Side-chain changes in a minibinder against uracil-DNA glycosylase

The target is uracil-DNA glycosylase: MTITNNSWDALIQREKKKDYLNDLDWALAREYKTKKIYPPKGQIFEALKKTPKENVKVVILGQDPYHGEGQAHGMAFSVNHGVKIPPSLRNMYKELENEYDVPFSRDGNLEDWAKDGVLLLNPILTVEEGKPLSHEKLGWQRFTDEIIDELEKQDQPIVYLLWGSKAR

The starting minibinder is: MELREVAKSFLEILPPNIPLKNAKIRVLKGSEDVIVLELGDKGFKKILKVTKKKENKYLIEINV

Structure prediction before any mutation:
């Protein structure tokens, strides 16, 4: 099974052979079967799918996916088309723009950023509905640490973006 | 790459159409591995701190 069908698949296949990720896969299968988990299972790796390793120019780190129905689609900060801009995305737009009035109807899907080389990465890739950080102990951070380690080996310039209030 | 140019390249990558792409850039502080920039136009300002972590790896902090 090709997960991203790009340069990230080698890392993903390597990690899938390790015990921690096998345990994570088993736990996720149980969680998706018995609970409402976001994003939809097929979108867990959407950020990696849209931004191949060699194309990464900017990394923006989130935390875990939005925990509301219909919001998350596998990219940090991004929401599905037609979904009301959540506070975290509204704040990000305010940090990057001169606009105080971000309209609710503004499209919050950031796929175009990903296509231009922005890796929108949550360190924790799944969440239970209404329970932020509920999957923080499943092993996702070990997996996403491997992603960062791989980016540190890339030859192209990479910028890691941090928001000012958490810059320490 | 010079840190001022890293900041400019970053701004060019991040759509949406940010008026700051044409903003005046003023260097507030600078050293070999760190630069603090003010980006602004009439009525508003953004502060960027750009740090070189190692070759080809940079950190940008917004409004620090």
């Amino acid at each position: 099974m090709t997960i991203t069908n790009n340069s990230w698949d080698a890392l993903i296949q390597r990690e899938k052979k390790k015990d921690y990720l096998n345990d994570l896969d088993w736990a996720l299968a149980r969680e998706y079967k018995t609970k409402k988990i976001y994003p939809p299972k097929g979108q867990i790796f959407e950020a990696l799918k849209k931004t191949p390793k060699e194309n990464v120019k900017v990394v923006i780190l989130g935390q875990d996916p939005y925990h509301g129905e219909g919001q998350a689609h596998g990219m940090a900060f991004s929401v599905n088309h037609g979904v009301k801009i959540p506070p975290s995305l509204r704040n990000m737009y305010k940090e990057l723009e001169n606009e105080y009035d971000v309209p609710f109807s503004r499209d919050g899907n950031l796929e175009d950023w990903a296509k231009d080389g922005v890796l929108l990465l949550n360190p924790i890739l799944t969440v239970e509905e209404g329970k932020p950080l509920s999957h923080e102990k499943l092993g996702w951070q070990r997996f996403t640490d491997e992603i960062i380690d791989e980016l540190e080996k890339q030859d192209q310039p990479i910028v890691y973006l941090l928001w000012g209030s958490k810059a320490r | 790459m010079e840190l001022r140019e890293v900041a400019k390249s970053f701004l060019e990558i991040l759509p949406p159409n940010i008026p700051l792409k044409n903003a005046k850039i003023r260097v507030l502080k600078g050293s070999e591995d760190v630069i603090v920039l003010e980006l602004g136009d009439k009525g508003f300002k953004k502060i960027l701190k750009v740090t070189k972590k190692k070759e080809n790896k940079y950190l940008i902090e917004i409004n620090v």

Every structure and effect on binding described here is a computed prediction, not a measurement.

The first variant makes the binder swaps K46N, K57Y, E61W and I62W. K46 hydrogen-bonds to the target backbone at K94, E95 and E97, K57 lies against target E152 and I158, and E61 and I62 cover target L161 to W163. The set is expected to reduce affinity greatly, so the starting sequence remains the working design. No reliable complex emerges, perhaps because three bulky rings crowd the binder's fourth strand, which pairs with a target strand.

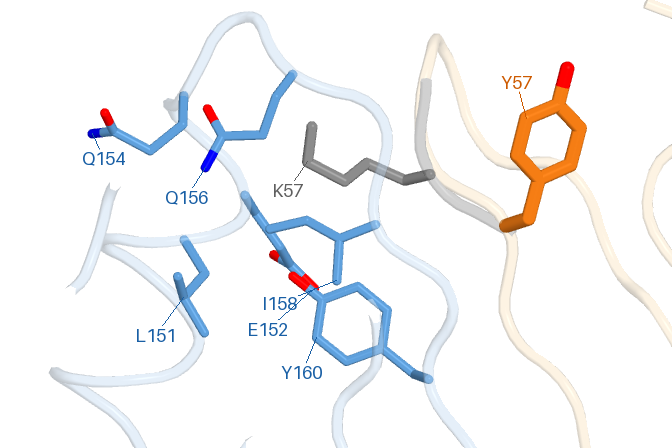
K57Y near target E152, I158 and Y160, with the old side chain gray, the new one orange and the target blue. In every panel, a dashed line is a polar contact in that particular model; the text counts only contacts that most of the models share.

Next come I18N, F44M, Y58F and I60M. I18 touches target L96 and E97, F44 touches target N98, and Y58 and I60 pair with the target strand from I158 to L162. Affinity is expected to fall. Positions 58 and 60 keep their pairing, but binder I62 loses its backbone hydrogen bonds to target L162 and G164. Fraying at the strand's end may be the cost.

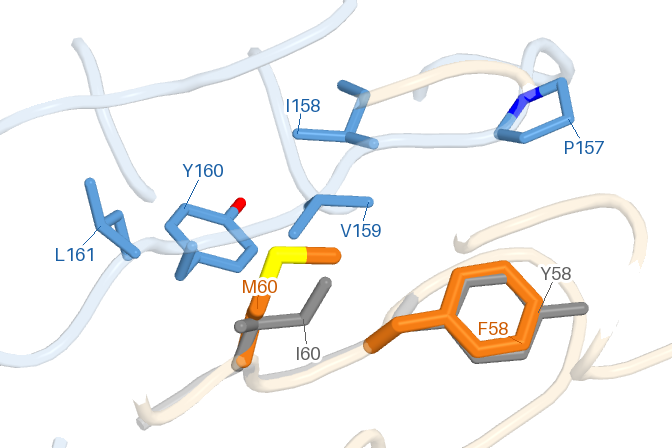
I60M and Y58F beside target P157 to L161.

Another variant combines L20A, Y58W, I60V and V64L. Y58 and I60 rest on target V159, while L20 and V64 only graze the target. These swaps are expected to reduce affinity. The strands stay paired and W58 reaches target P157, but binder F10 leaves target V58, and binder I18 leaves target L96 and E97. Looser helix packing may outweigh the gains.

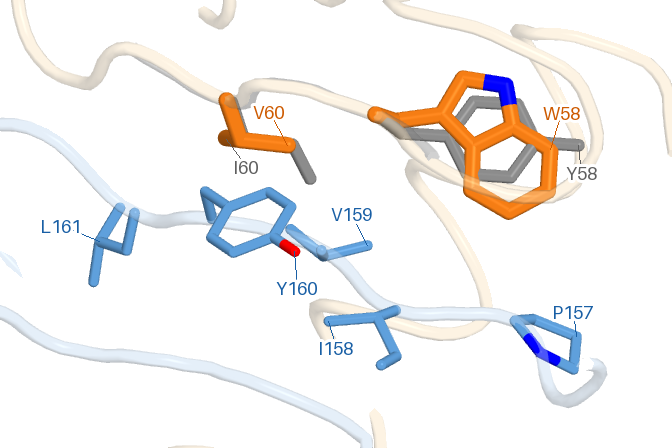
I60V and Y58W along target P157 to L161.

K46H, K57N, L59I and I62M alter the lysine bonded to the target's K94–E97 backbone and strand residues covering target E152, I158 and Y160 to W163. A reduction in affinity is expected. H46 makes none of the lysine's hydrogen bonds, and M62 no longer pairs with the target backbone. Histidine probably lacks the reach and steady charge that suit lysine to a cluster of carbonyl oxygens.

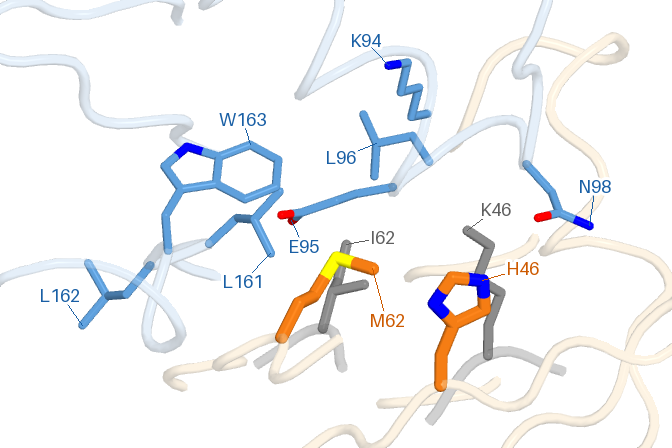
I62M and K46H near target K94, E95, N98 and L161.

F10L, P16N, Y58M and I60D follow. F10 sits on target V58 and L161, Y58 and I60 share target V159, and P16 has no lasting contact. The variant is expected to reduce affinity sharply, and no dependable pose is found. Burying aspartate against target V159 and L161 is a plausible cause, though it is not tested alone.

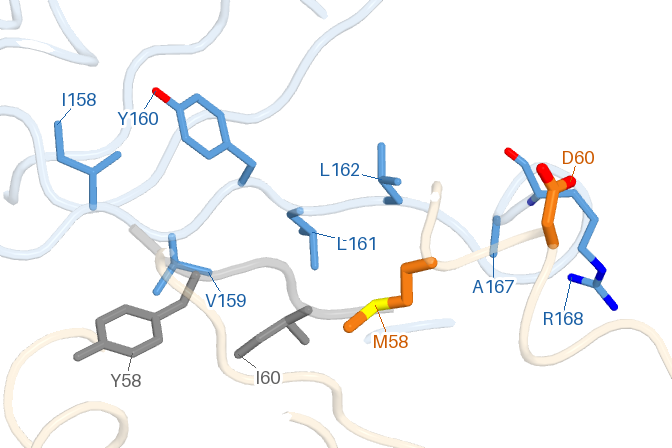
Y58M and I60D, laid onto the earlier pose, beside target I158 to L162.

In the variant with I13T, P16D, I18T and V64P, the outgoing I13 touches target K57 and V58, I18 touches target L96 and E97, and the others contribute little. A large drop in affinity is expected. T13 keeps only target V58 and T18 only target E97. New salt bridges elsewhere evidently do not compensate, but no single swap can be blamed.

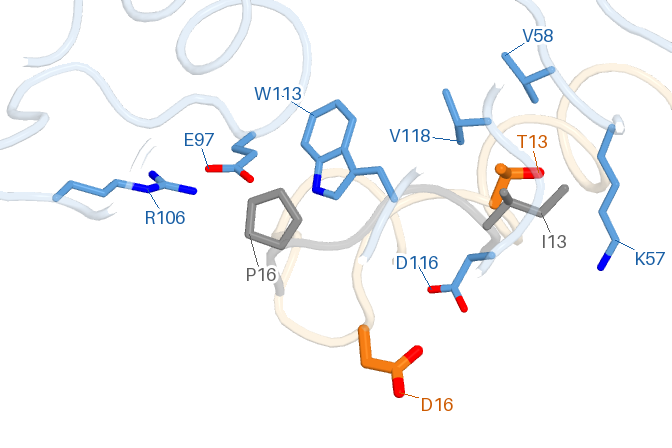
I13T and P16D with target K57, V58, E97, R106 and W113.

M1I, L59F and I60N replace a methionine that brushes target P157 and two strand residues that together cover target V159 to L162. They are expected to reduce affinity severely, and the model cannot place the binder with confidence. As with aspartate, a polar group at 60 probably suits its hydrocarbon neighbors poorly.

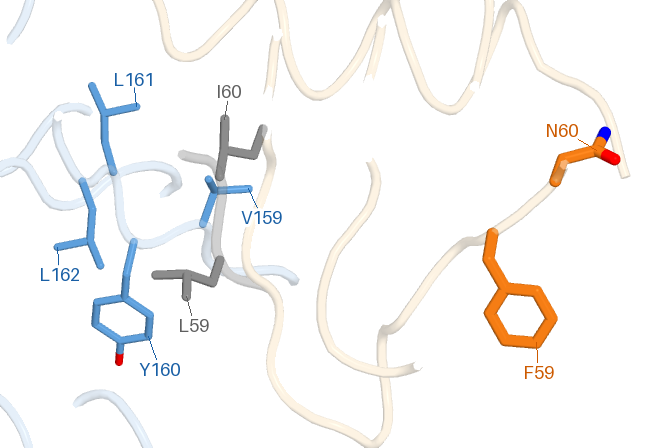
I60N and L59F, laid onto the earlier pose, at target V159 to L162.

The next swaps are M1R, P16Y and I62A. Only I62 has substantial contacts, resting on target L161 and W163 and bonding to the adjacent backbone. Affinity is expected to drop steeply, with no trustworthy pose. Alanine may leave too little side chain to hold down the strand's end.

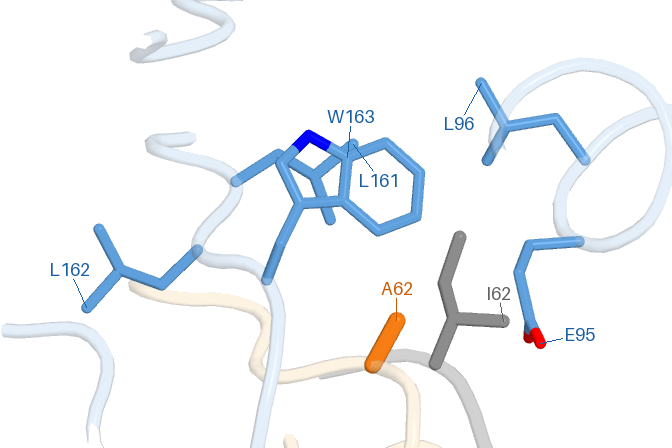
I62A near target L161, L162 and W163.

F10W, L14I, P15Y and N56A come together. F10 touches target V58 and L161, P15 touches target W113, and N56 engages target D155, P157 and I158, while L14 has no steady partner. The combination is expected to reduce affinity greatly. The larger rings reach target L96, but Y15 leaves target W113 and A56 keeps only its backbone bond to target I158. The lost contacts may matter more than the added bulk.

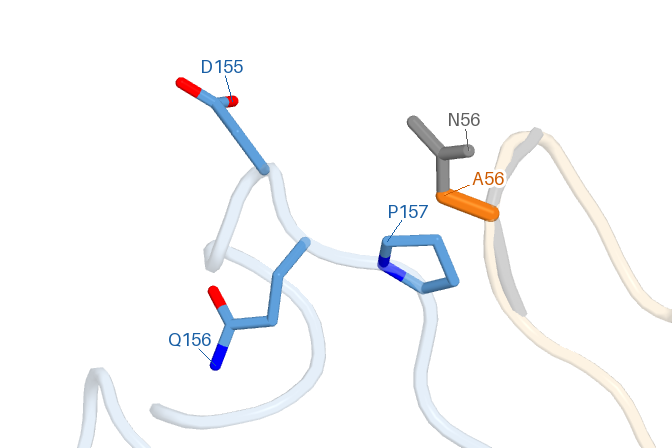
N56A beside target D155, Q156 and P157.

P16D, N17A and Y58F change two residues without stable contacts and the tyrosine on target V159. Affinity is expected to stay about the same, and the swaps are not kept. D16 forms a salt bridge with target R106 and a hydrogen bond with target W113, but lies near the like charge of target E97, so the effects may cancel. F58 preserves the tyrosine's contacts.

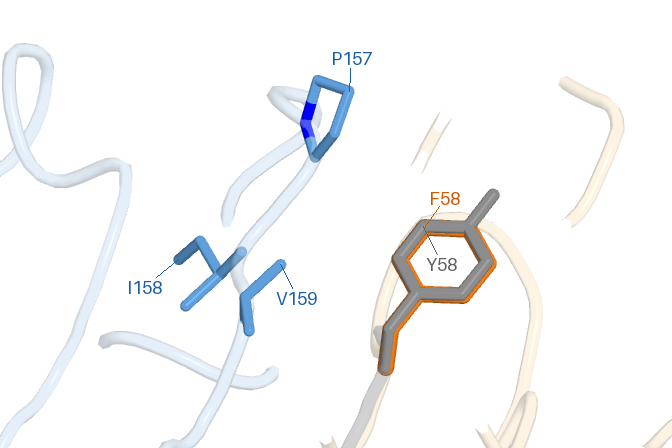
Y58F beside target P157, I158 and V159.

N17A and Y58F return, now with K24E and G30K. Of the outgoing residues, only Y58 holds the target, at I158 to Y160. This variant is expected to enhance affinity and becomes the working design. Binder L14 settles on target L96 and V118, and binder P16 on target Y93, while binder I18 withdraws and I62 leaves target W113's distant counterpart, W163. E24 and K30 make no steady contact, so the benefit may be indirect, through better seating of binder residues 14 to 16.

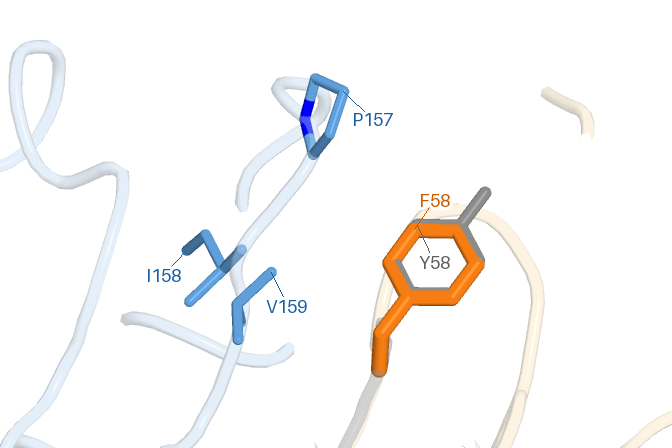
Y58F with target P157, I158 and V159.

On this background come F10M, P15L, P16I and F44Q. F10 covers target V58 and L161, F44 meets target N98, and the prolines lie on target W113, with P16 also reaching target Y93, L96 and E97. The expected reduction in affinity is large, and no convincing complex forms. Losing both rigid prolines may unsettle the start of the second helix.

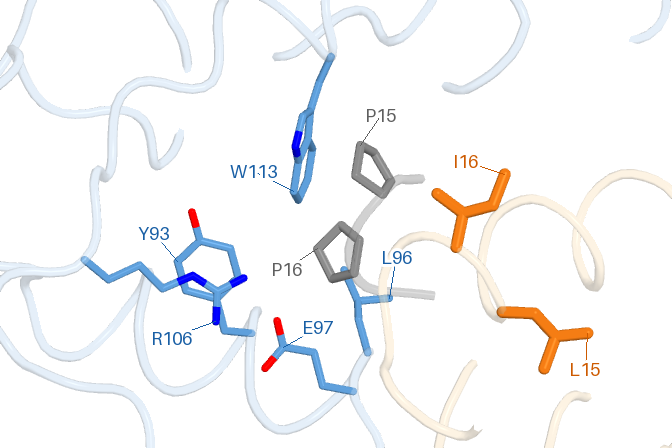
P16I and P15L, laid onto the earlier pose, near target Y93, L96, E97 and W113.

A17V, N56K, E61T and N63G affect light contacts with target L96 and G164, along with N56 on target D155 to I158 and E61 on target L162. They are expected to reduce affinity. V17 gains target L96 as binder P16 loses it and target Y93, suggesting that valine displaces its neighbor. K56 keeps the hydrogen bonds but leaves target P157, and T61 only skims target L162.

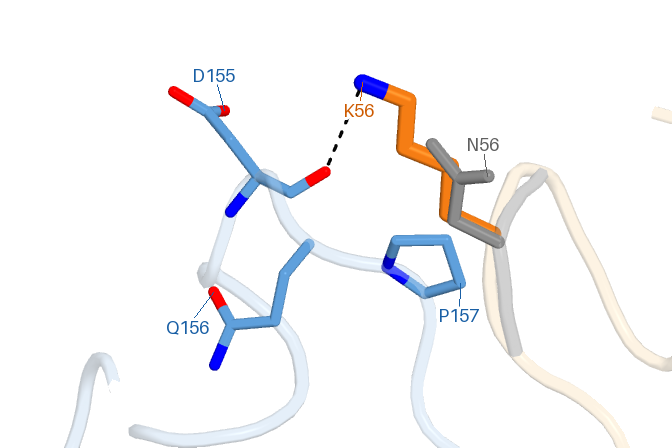
N56K beside target D155, Q156 and P157.

The swaps F10M, I13F, P16E and A17W fall on the helices, where F10 and I13 share target V58, and P16 and, lightly, A17 meet target L96. Affinity is expected to fall a long way. W17 takes up target W113 and V118, but binder L14 loses them, and positions 10, 13 and 16 largely disengage. The helical face appears to have shifted.

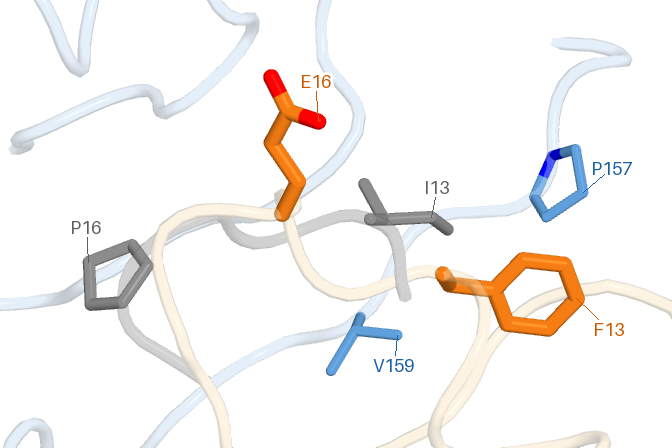
I13F and P16E near target P157 and V159, with the old binder laid onto the new pose.

V6I, F10M and E61D modify residues at target V159, at target V58 and L161, and at target L162, respectively. This set is expected to reduce affinity greatly. M10 touches only target V159, the shorter D61 hardly reaches target L162, and binder P16 slips off target Y93, L96 and E97. Flexible methionine probably fills the site less well than a flat ring.

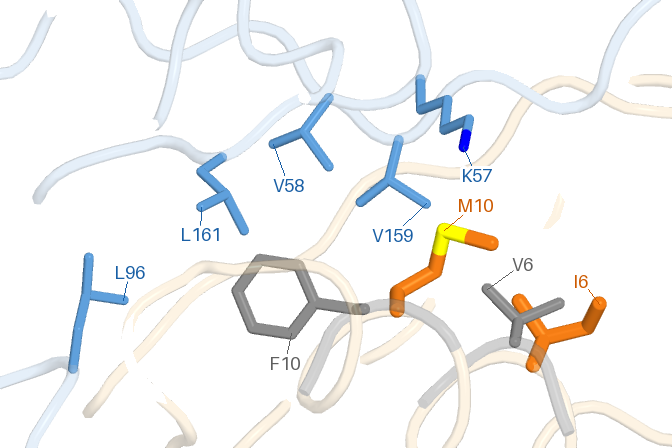
F10M and V6I near target V58, V159 and L161.

L14Q, F44N, K54A and F58W replace the leucine on target L96, W113 and V118, the rings on target N98 and V159, and the lysine salt-bridged to target E152. A major reduction in affinity is expected. N44 hydrogen-bonds to target N98 and Y100, but the salt bridge disappears, Q14 retains only target L96, and binder P16 loses much of its packing. Glutamine is likely too polar for this patch.

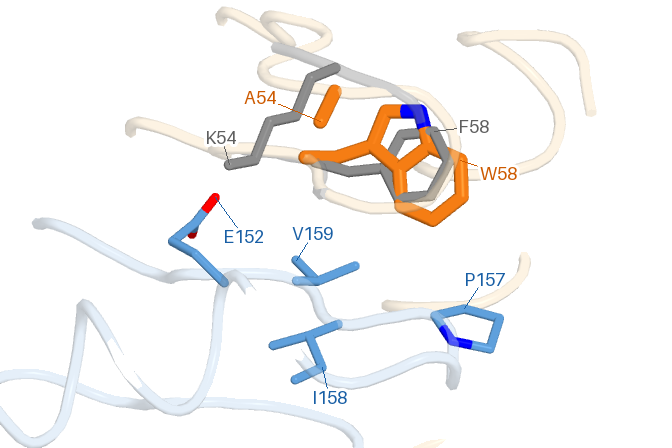
F58W and K54A with target E152 and P157 to V159.

With K57L, I60H and N63L, the affected contacts are K57 on target E152, Q154 and I158, I60 on target V159 and L161, and N63 lightly on target G164. The variant is expected to reduce affinity strongly and yields no credible pose. Again a polar residue at 60 is a likely contributor.

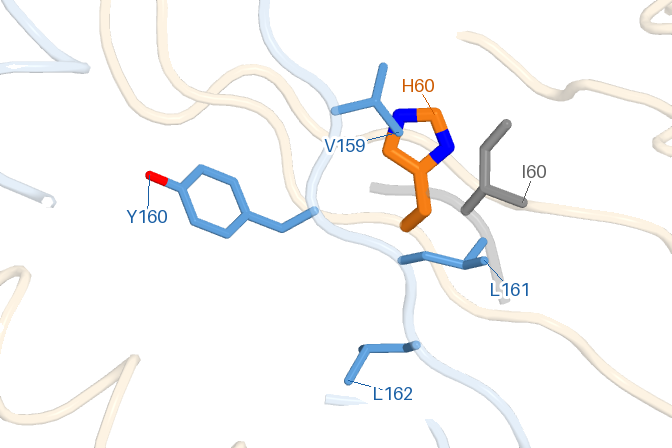
I60H beside target V159 to L162.

P16W, K46Q, K54Y and I62L alter the proline between target Y93 and W113, the lysines at the target's K94–E97 backbone and E152, and the isoleucine on target L161. Affinity is expected to decrease greatly. W16 keeps only target W113, Q46 bonds only to target E95, and Y54 cannot form the salt bridge. Neutral replacements seem ill suited to these oxygen-rich sites, although L62 adds contact with target L96.

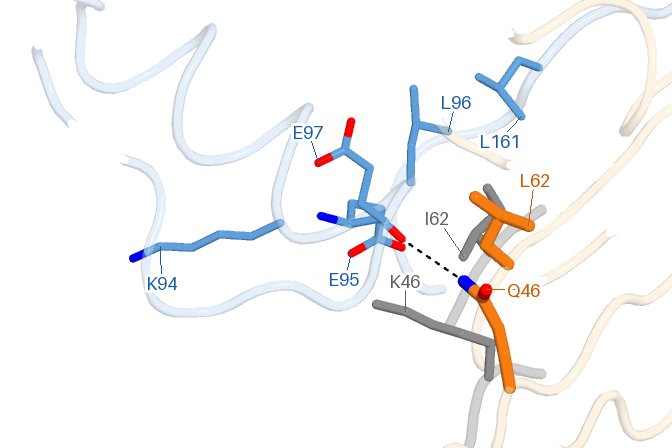
I62L and K46Q near target K94 to E97 and L161.

I13T, I25M and G40R change the isoleucine on target K57 and V58 and two residues with no lasting contact. They are expected to enhance affinity and enter the working design. T13 keeps target V58, and M25 and R40 stay off the target, but binder D41 now hydrogen-bonds to target N98 and binder F44 reaches target Y100. R40 may reposition its neighbor. I13T also appeared in a much poorer variant, so it cannot be credited alone.

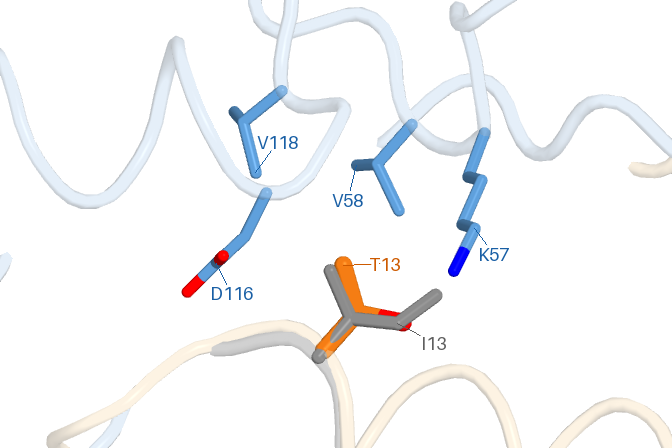
I13T near target K57, V58, D116 and V118.

The best design carries I13T, N17A, K24E, I25M, G30K, G40R and Y58F, and is expected to have much higher affinity than the start: MELREVAKSFLETLPPAIPLKNAEMRVLKKSEDVIVLELRDKGFKKILKVTKKKENKFLIEINV

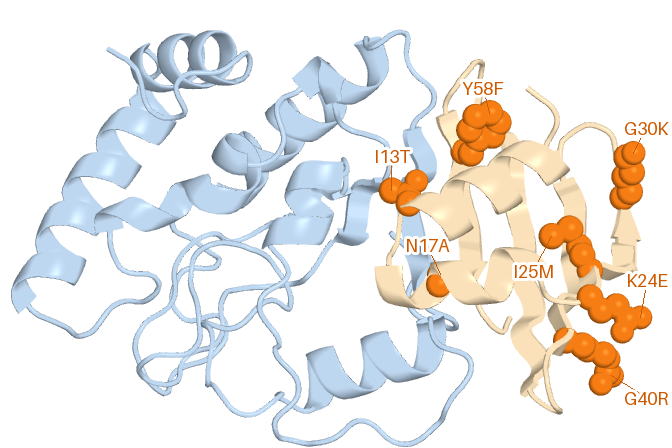
The final complex, with the target pale blue, the binder pale orange and the changed side chains as orange spheres.

Because the swaps come in groups, the lessons for single positions are inferences. The predictions favor a binder strand, residues 56 to 62, running along target I158 to L162. It works best with asparagine at 56, phenylalanine at 58, leucine at 59 and isoleucine at 60 and 62. Beside it, they favor binder F10 on target V58 and L161, and binder L14, P15 and P16 on the patch formed by target Y93, L96, W113 and V118, with a small residue at 17.

At the polar edges, the predictions favor lysine at binder 46 for the target's K94–E97 backbone, lysines at 54 and 57 near target E152, and binder D41 and F44 at target N98. They disfavor polar residues at 60, replacing F10 or those lysines, and extra bulk at 15 to 17. Both predicted gains leave the main anchors in place and come largely with changes outside the direct contacts.